# Minibinder variants against the putative N-acetyltransferase YafP

An aspartate on a helix, flanked by phenylalanine and leucine, marked the binding site on the putative N-acetyltransferase YafP from Planctomycetota. Variants of a 92-residue minibinder were compared against this site. All structures and binding effects were computed, and none has been tested experimentally.

Target sequence: MLVLRHYNPNDAVALFDLFLHTVREINSADYDPVQISAWASEEIEFQQWQQRFVGRFAYVAYLDDQIVGFADMTTEGYLDRLFVSSQHQRQGIAKALLAKLKADASESSLSEIITEASITAKPFFEASGFVNVRAQTVELRGVEFLNYRMAIRVQ

Starting binder: MSEKLRRAISEAVRRASFSVKLRESAVEELIELLEVVEEESEDEELRELAEEIVERAKRVKELLEEGDPEAEEEAQKYAALMEEFYILARKQ

Co-folded model of the target and the binder:
Amino acid sequence: MLVLRHYNPNDAVALFDLFLHTVREINSADYDPVQISAWASEEIEFQQWQQRFVGRFAYVAYLDDQIVGFADMTTEGYLDRLFVSSQHQRQGIAKALLAKLKADASESSLSEIITEASITAKPFFEASGFVNVRAQTVELRGVEFLNYRMAIRVQ
Amino acid sequence: MSEKLRRAISEAVRRASFSVKLRESAVEELIELLEVVEEESEDEELRELAEEIVERAKRVKELLEEGDPEAEEEAQKYAALMEEFYILARKQ
Repeated sequence: MLVLRHYNPNDAVALFDLFLHTVREINSADYDPVQISAWASEEIEFQQWQQRFVGRFAYVAYLDDQIVGFADMTTEGYLDRLFVSSQHQRQGIAKALLAKLKADASESSLSEIITEASITAKPFFEASGFVNVRAQTVELRGVEFLNYRMAIRVQ
Repeated sequence: MSEKLRRAISEAVRRASFSVKLRESAVEELIELLEVVEEESEDEELRELAEEIVERAKRVKELLEEGDPEAEEEAQKYAALMEEFYILARKQ
């Protein structure tokens, strides 16, 4: 059974592991090994990575008591992270997480949600009603990435 | 690091996560997985952390068997050690 809960620090290490594995296994379809190494980098300081959840709307998805995904969004409507386990793709988990964030945005009277979608994630956000604002090149740890600024209006 | 060891570490991290529910079976599986680390890791510090986590997890198992409500508070202690353990393991 799929259950969504607010982020709890007890899950932080497992979420970090999920993030690293998902980038390496899923995003490698659209980004090269140098990019994947920079993204799922050994240089990431775990406490800083975990601290990003603080003060945000953040949810963890569980399937049969197993962590299968997570997402977070700032109170201003910036959807920062949305990751689903490589083992549980295409089971509606990302959609369920996004629905929680959309509800928070509406309850907070935000006019829109903005994200910077990876090449891999862009089709999901398009199917969810986001529009592509622009393609962009961003830099992470000295490595350039193509991604997309995308937005959806909140009603 | 061997594939067996890498898998054991990742699975152990998932069993140590309990924000949904602290289950005796998850604690038992955590112990078993970390015993693989004790047997397989060439890193003494990683083995010592695994041993300490196992010791605390056994304590949690006892508390769960007794229905003692402090089991969750005790599990928080090994969850903190799992963080240190995973960070160290990533450097292997």

Initially, binder S10 in helix 1 and Y86 in helix 4 both hydrogen-bonded to that aspartate, target D17. The binder loop after helix 1 lay against target N10, D11 and Y62.

## Round 1: R14E/I87L/R90Y

The R14E/I87L/R90Y variant was expected to bind more weakly than the starting design. Binder R14 had grazed target D17, I87 had rested on target F46, and R90 had contacted target F16 and the S41 backbone. The variant could not be placed reliably. Losing two arginines near an acidic surface may have contributed.

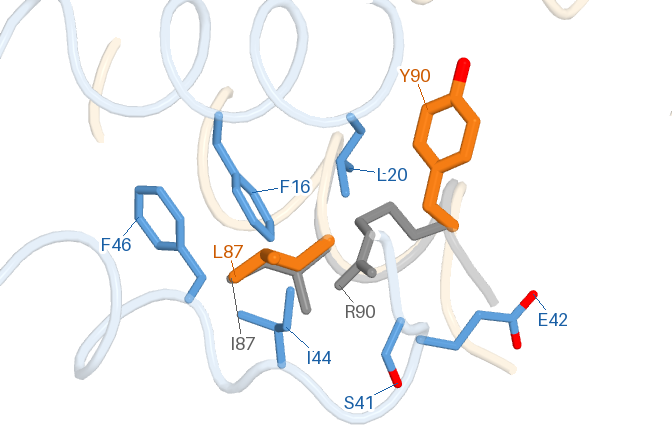
R90Y and I87L laid onto the earlier pose near target F16, S41, E42 and F46, with old side chains gray, new ones orange and target residues blue. Here and below, any dashes link polar atoms that lie close in one sampled model; a bond that most other predictions lack is treated as absent in the text.

## Round 2: F18I/S19T/R23Q

Predicted affinity after F18I/S19T/R23Q was reduced. In the binder loop, F18 had touched target N10, S19 had hydrogen-bonded to target R5, D11 and Y62, and R23 had formed a salt bridge with target D65. Glutamine lacks the charge for that bridge, but without a dependable pose the cause remained uncertain.

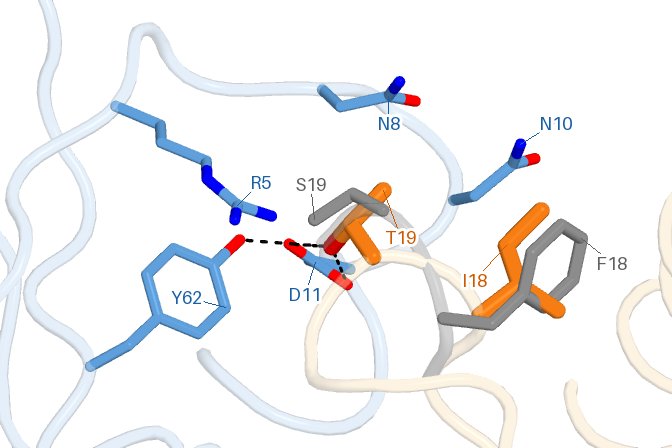
S19T and F18I near target R5, N8, N10, D11 and Y62.

## Round 3: S17V

S17V was predicted to be detrimental to binding. Binder S17 had hydrogen-bonded from the loop to target D11, which a valine side chain cannot do. Loss of the hydroxyl or added branching might explain the result, although the variant's position was unresolved.

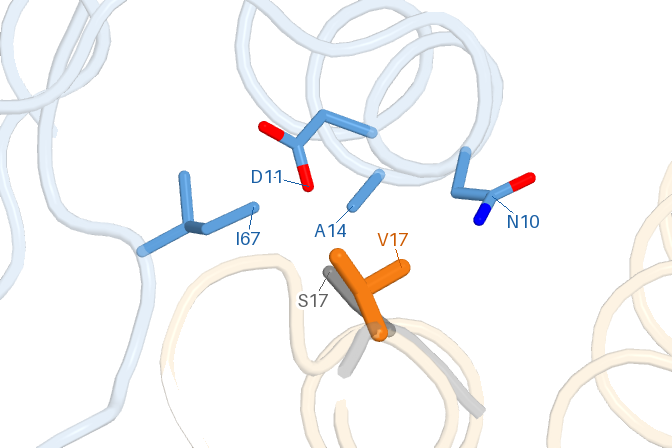
S17V beside target N10, D11, A14 and I67.

## Round 4: S17F/S19P/A79M

Weaker binding was computed for S17F/S19P/A79M. Both binder loop serines had bonded to target D11, whereas A79 in helix 4 had no stable contact. No trustworthy pose emerged. Removing both hydroxyls and constraining the backbone with proline plausibly disturbed the loop.

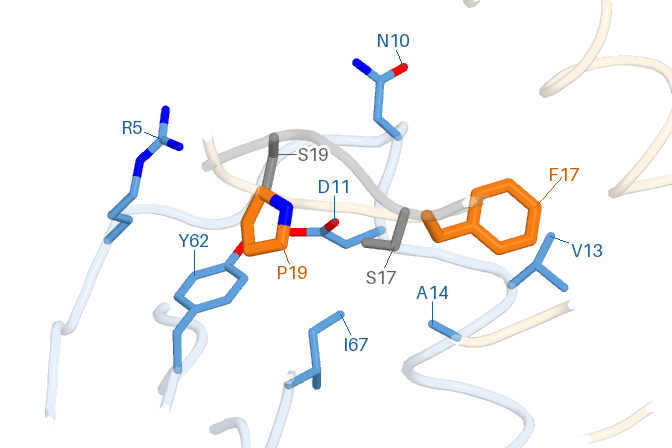
S17F and S19P laid onto the earlier pose near target R5, D11 and Y62.

## Round 5: A79F

Following A79F, the binder was predicted to bind far more strongly, and it became the best design so far. Phenylalanine reached from helix 4 to target N10, where alanine had made no lasting contact.

Binder R6 also gained packing against target H21, and binder R14 gained hydrogen bonds to target S85 and the I67 backbone. The loop serines lost bonds to target D11 and Y62. The larger ring may have filled a gap and seated both helices better.

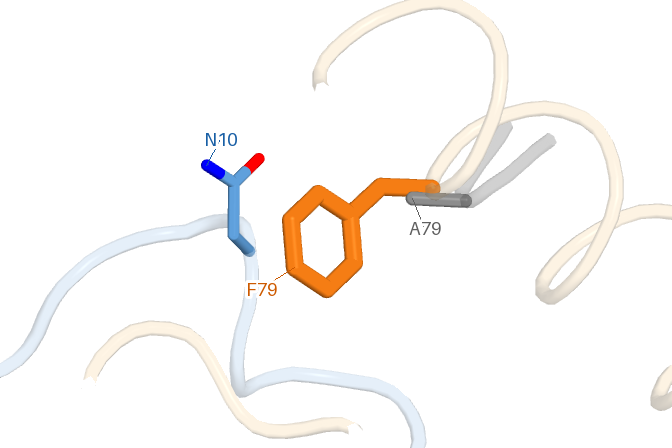
A79F beside target N10.

## Round 6: E29V/E83R

As modeled, E29V/E83R appeared to enhance binding, and both mutations were carried forward. In helix 4, R83 kept the glutamate's packing against target V13 and F46, and lay against target Q47 instead of hydrogen-bonding to it. Binder R15 gained contact with target Q66, while position 29 in helix 2 stayed outside the interface. Arginine may suit this acidic site better, but neither mutation was tested alone.

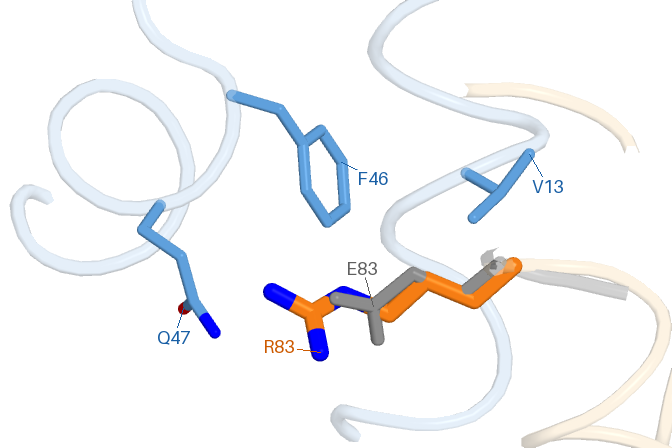
E83R beside target V13, F46 and Q47.

## Round 7: S19G

For S19G, binding was expected to be much weaker than for the best design so far. In that design, binder S19 again hydrogen-bonded to target Y62 and lay against it. The glycine variant had no reliable pose. With F18 still adjacent, removing the side chain may have left the loop poorly anchored.

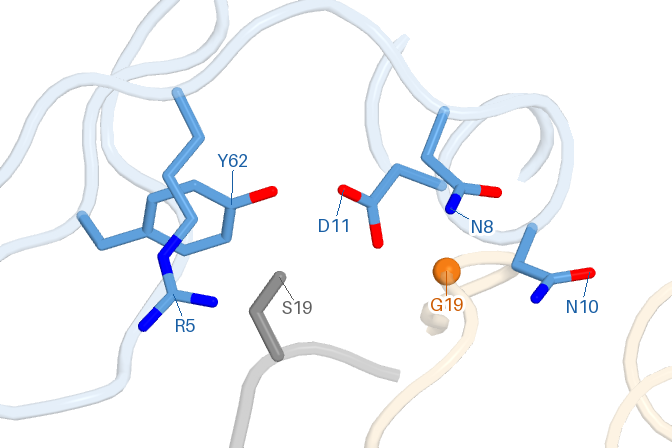
S19G laid onto the earlier pose near target R5, D11 and Y62.

## Round 8: F18S/S19G/R83E

Predicted affinity fell sharply after F18S/S19G/R83E. The loop exchanged its contacts with target N10 and Y62 for glancing ones with D11 and Y62. Binder E83 still met target V13 and F46 but not Q47, and binder R15 left target Q66. Both the looser loop and the restored negative charge could have contributed.

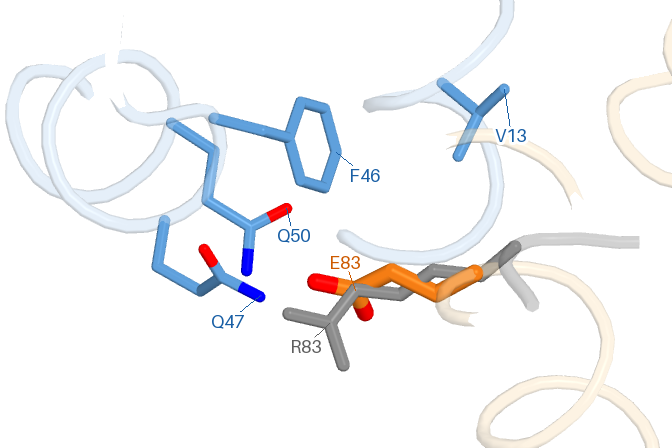
R83E near target V13, F46, Q47 and Q50.

## Round 9: R23M/Y86N

R23M/Y86N was predicted to be highly detrimental. Binder R23 had paired with target D65, while Y86 had covered target V13, F16 and D17 and hydrogen-bonded to the aspartate. The variant's placement was uncertain, but methionine is uncharged and asparagine is probably too short to replace tyrosine.

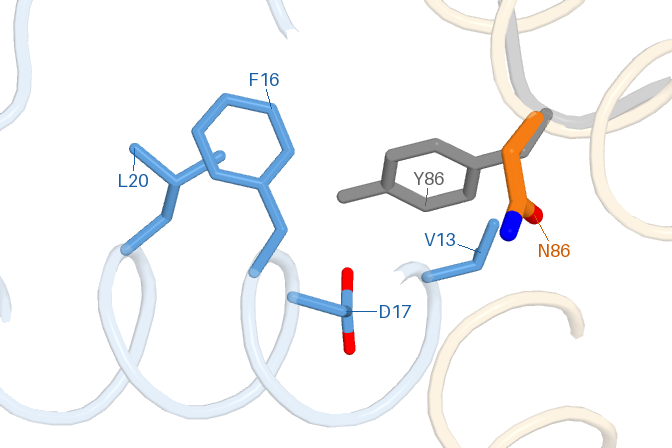
Y86N laid onto the earlier pose near target V13, F16, D17 and L20.

## Round 10: F18S

Much weaker binding was computed for F18S alone. Binder F18 had leaned on target N10, whereas serine only brushed target D65. The binder shifted, and helix 1 lost contacts with target H21, Q66 and I67. The ring apparently helped orient this version of the loop.

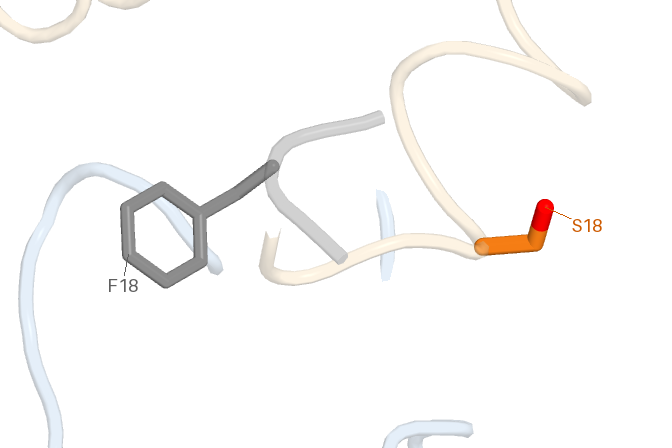
F18S, with the old binder laid onto the new pose and no target residue close enough to draw.

## Round 11: F18S/S19G/L34K

Following F18S/S19G/L34K, the binder was predicted to bind more strongly, and all three mutations were kept. In place of the ring's contact with target N10, S18 packed against target N8 and bonded to D11 through both backbone and side chain. G19 replaced the serine's bond to target Y62 with a backbone bond. Position 34 in helix 2 made no persistent contact before or after.

Glycine's flexibility may have let S18 reach target D11. However, each loop mutation had fared badly alone, as had the pair alongside R83E. The benefit therefore seemed to depend on binder R83, K34 or both, in a way the contacts did not explain.

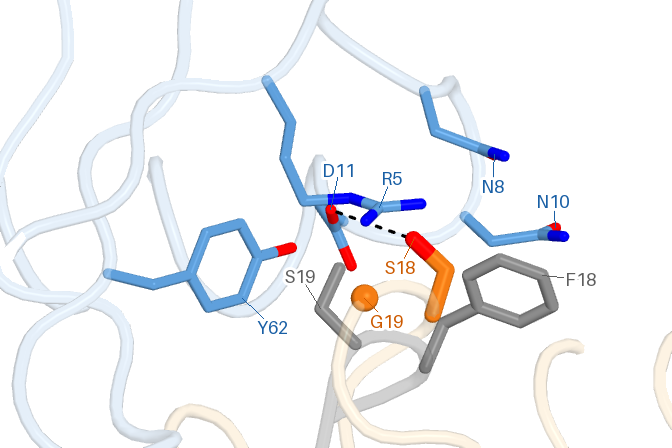
F18S and S19G near target R5, N8, N10, D11 and Y62.

## Round 12: S10R/R15H/Q76H

In the model, S10R/R15H/Q76H appeared to impair binding severely. Binder R10 replaced the serine's hydrogen bond to target D17 with a salt bridge and also bonded to H21. Binder H76 bonded to target N10, which glutamine had only skimmed. However, H15 lost target Q66, and the pose shifted, breaking binder R14's bonds to target D17 and I67. The new bonds apparently did not compensate for this displacement.

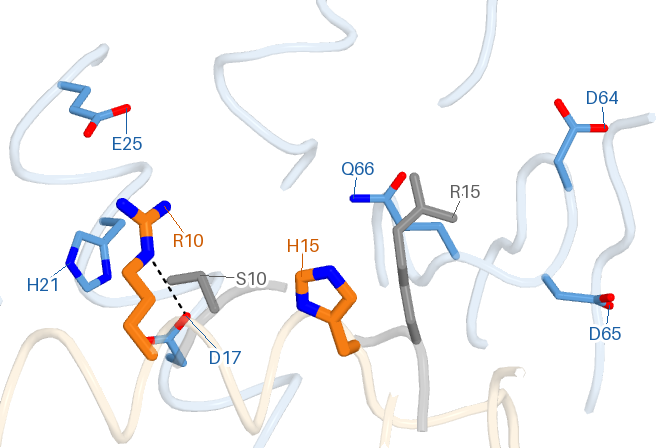
S10R and R15H near target D17, H21, D65 and Q66.

## Round 13: E11R/G19P

The E11R/G19P variant was expected to bind far more weakly than the best design so far. Binder position 11 lost a marginal contact with target Q66, and P19 lost the backbone bond to target Y62. In a shifted pose, binder R6 traded target H21 for E42, and R14 lost its bonds to target I67 and S85. Proline, rigid and lacking an amide hydrogen, may have been incompatible with the loop.

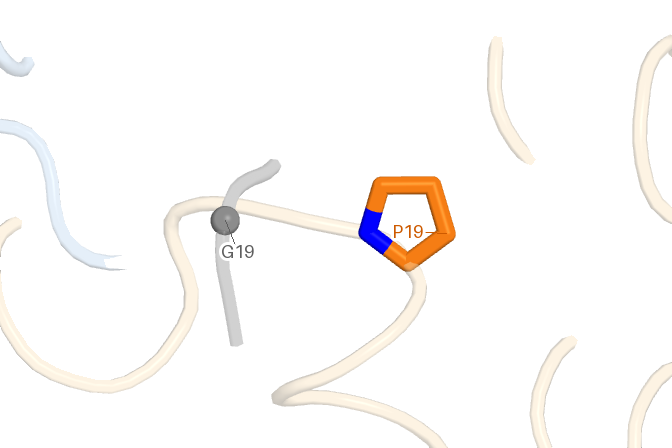
G19P, with the old binder laid onto the new pose and no target residue within drawing range.

## Round 14: E11G/F79Q/R90K

Modeled affinity after E11G/F79Q/R90K was greatly reduced. Binder G11 lost a faint contact with target Q66, while Q79 retained target N10 and added a hydrogen bond. K90 lost the arginine's contacts with target F16, S41 and E42 yet remained near the positive target R24. Loop contacts also weakened. Lysine's more limited hydrogen bonding and glycine's tendency to destabilize helices were both plausible causes.

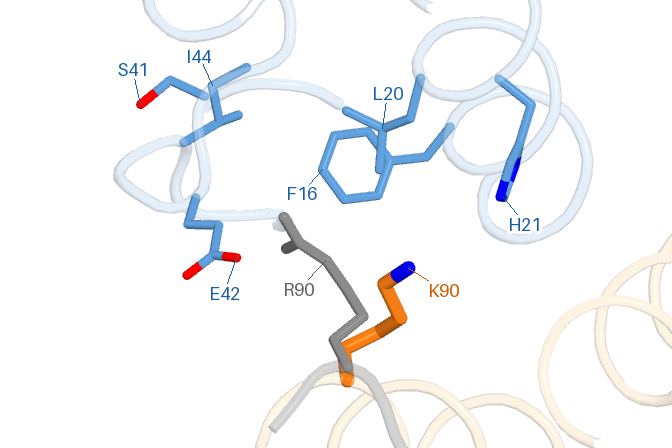
R90K near target F16, S41 and E42.

## Round 15: R6K/S17F

R6K/S17F was predicted to be strongly detrimental. Binder R6 had lain against target H21 and S17 against target I67, and neither replacement held a contact. The binder moved, costing R14 its bonds to target I67 and S85. Together with rounds 3 and 4, this suggested little tolerance for larger hydrophobic residues at binder position 17.

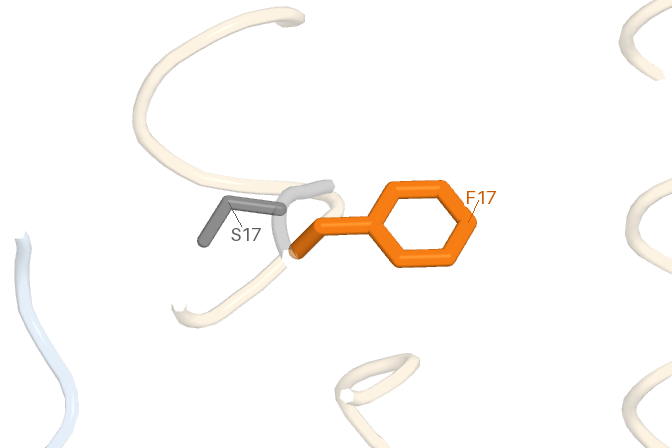
S17F, with the old binder laid onto the new pose and no target residue near enough to show.

## Round 16: R15N/Q76H/Y86R

Far weaker binding was computed for R15N/Q76H/Y86R. Binder R15 had contacted target Q66, Q76 had grazed target N10, and Y86 had spanned target V13, F16 and D17. The variant found no well-defined position. As in round 9, loss of the tyrosine was a plausible cause but was not isolated.

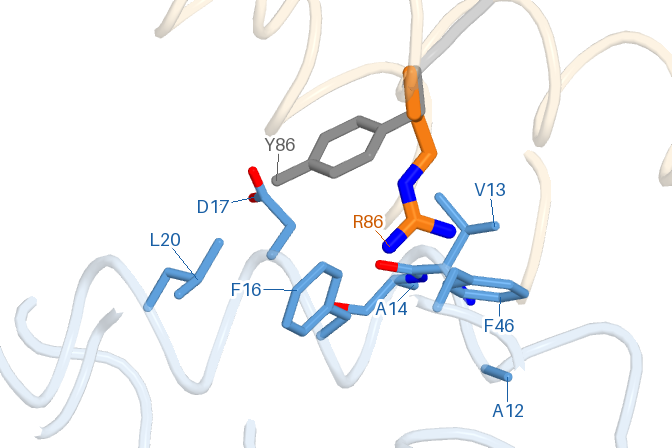
Y86R laid onto the earlier pose near target V13, F16, D17 and F46.

## Round 17: R14K/F79M/R83N

Following R14K/F79M/R83N, the binder was predicted to bind much more weakly. Binder R14 had engaged target D17, L18, I67 and S85, F79 had met target N10, and R83 had covered target V13 and F46. Altering all three probably weakened the hold of both helices, although no reliable pose was available to show this.

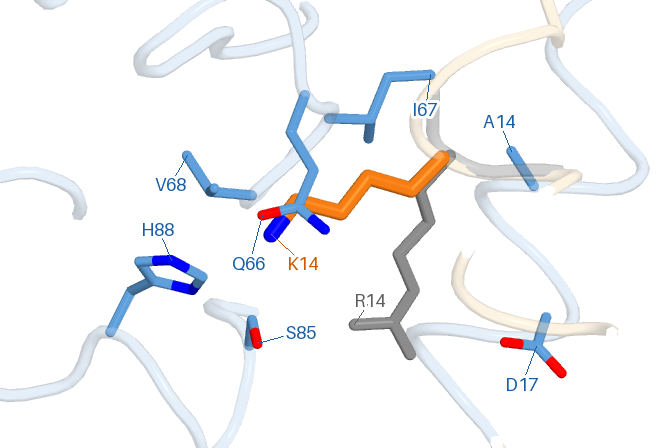
R14K laid onto the earlier pose near target D17, I67 and S85.

## The design with F18S/S19G/E29V/L34K/A79F/E83R

The round 11 variant ranked best overall, with a confidently modeled interface and far better predicted binding than the start.

Final sequence: MSEKLRRAISEAVRRASSGVKLRESAVEVLIELKEVVEEESEDEELRELAEEIVERAKRVKELLEEGDPEAEEEAQKYFALMREFYILARKQ

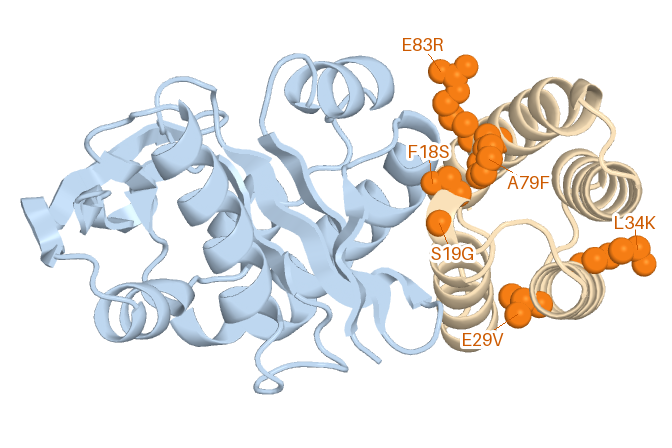
The final complex, with the target pale blue, the binder pale orange and side chains that differ from the start as orange spheres.

## What the target favored

The predictions favored surrounding target D17 with a small hydrogen-bonding residue at binder position 10, arginine at 14 and tyrosine at 86. Phenylalanine at binder position 79, against target N10, gave the only gain traced to a single mutation. Arginines at binder positions 6, 15, 83 and 90 supplied packing and positive charge, although the evidence for each came from combined mutations.

In the binder loop, the models favored serine at 17 and the S18/G19 pair facing target D11 and Y62, the pair only alongside R83 and K34. They disfavored either half of that pair alone, as well as variants carrying hydrophobic bulk at 17, proline at 19, or replacements for binder R14, Y86 or R90.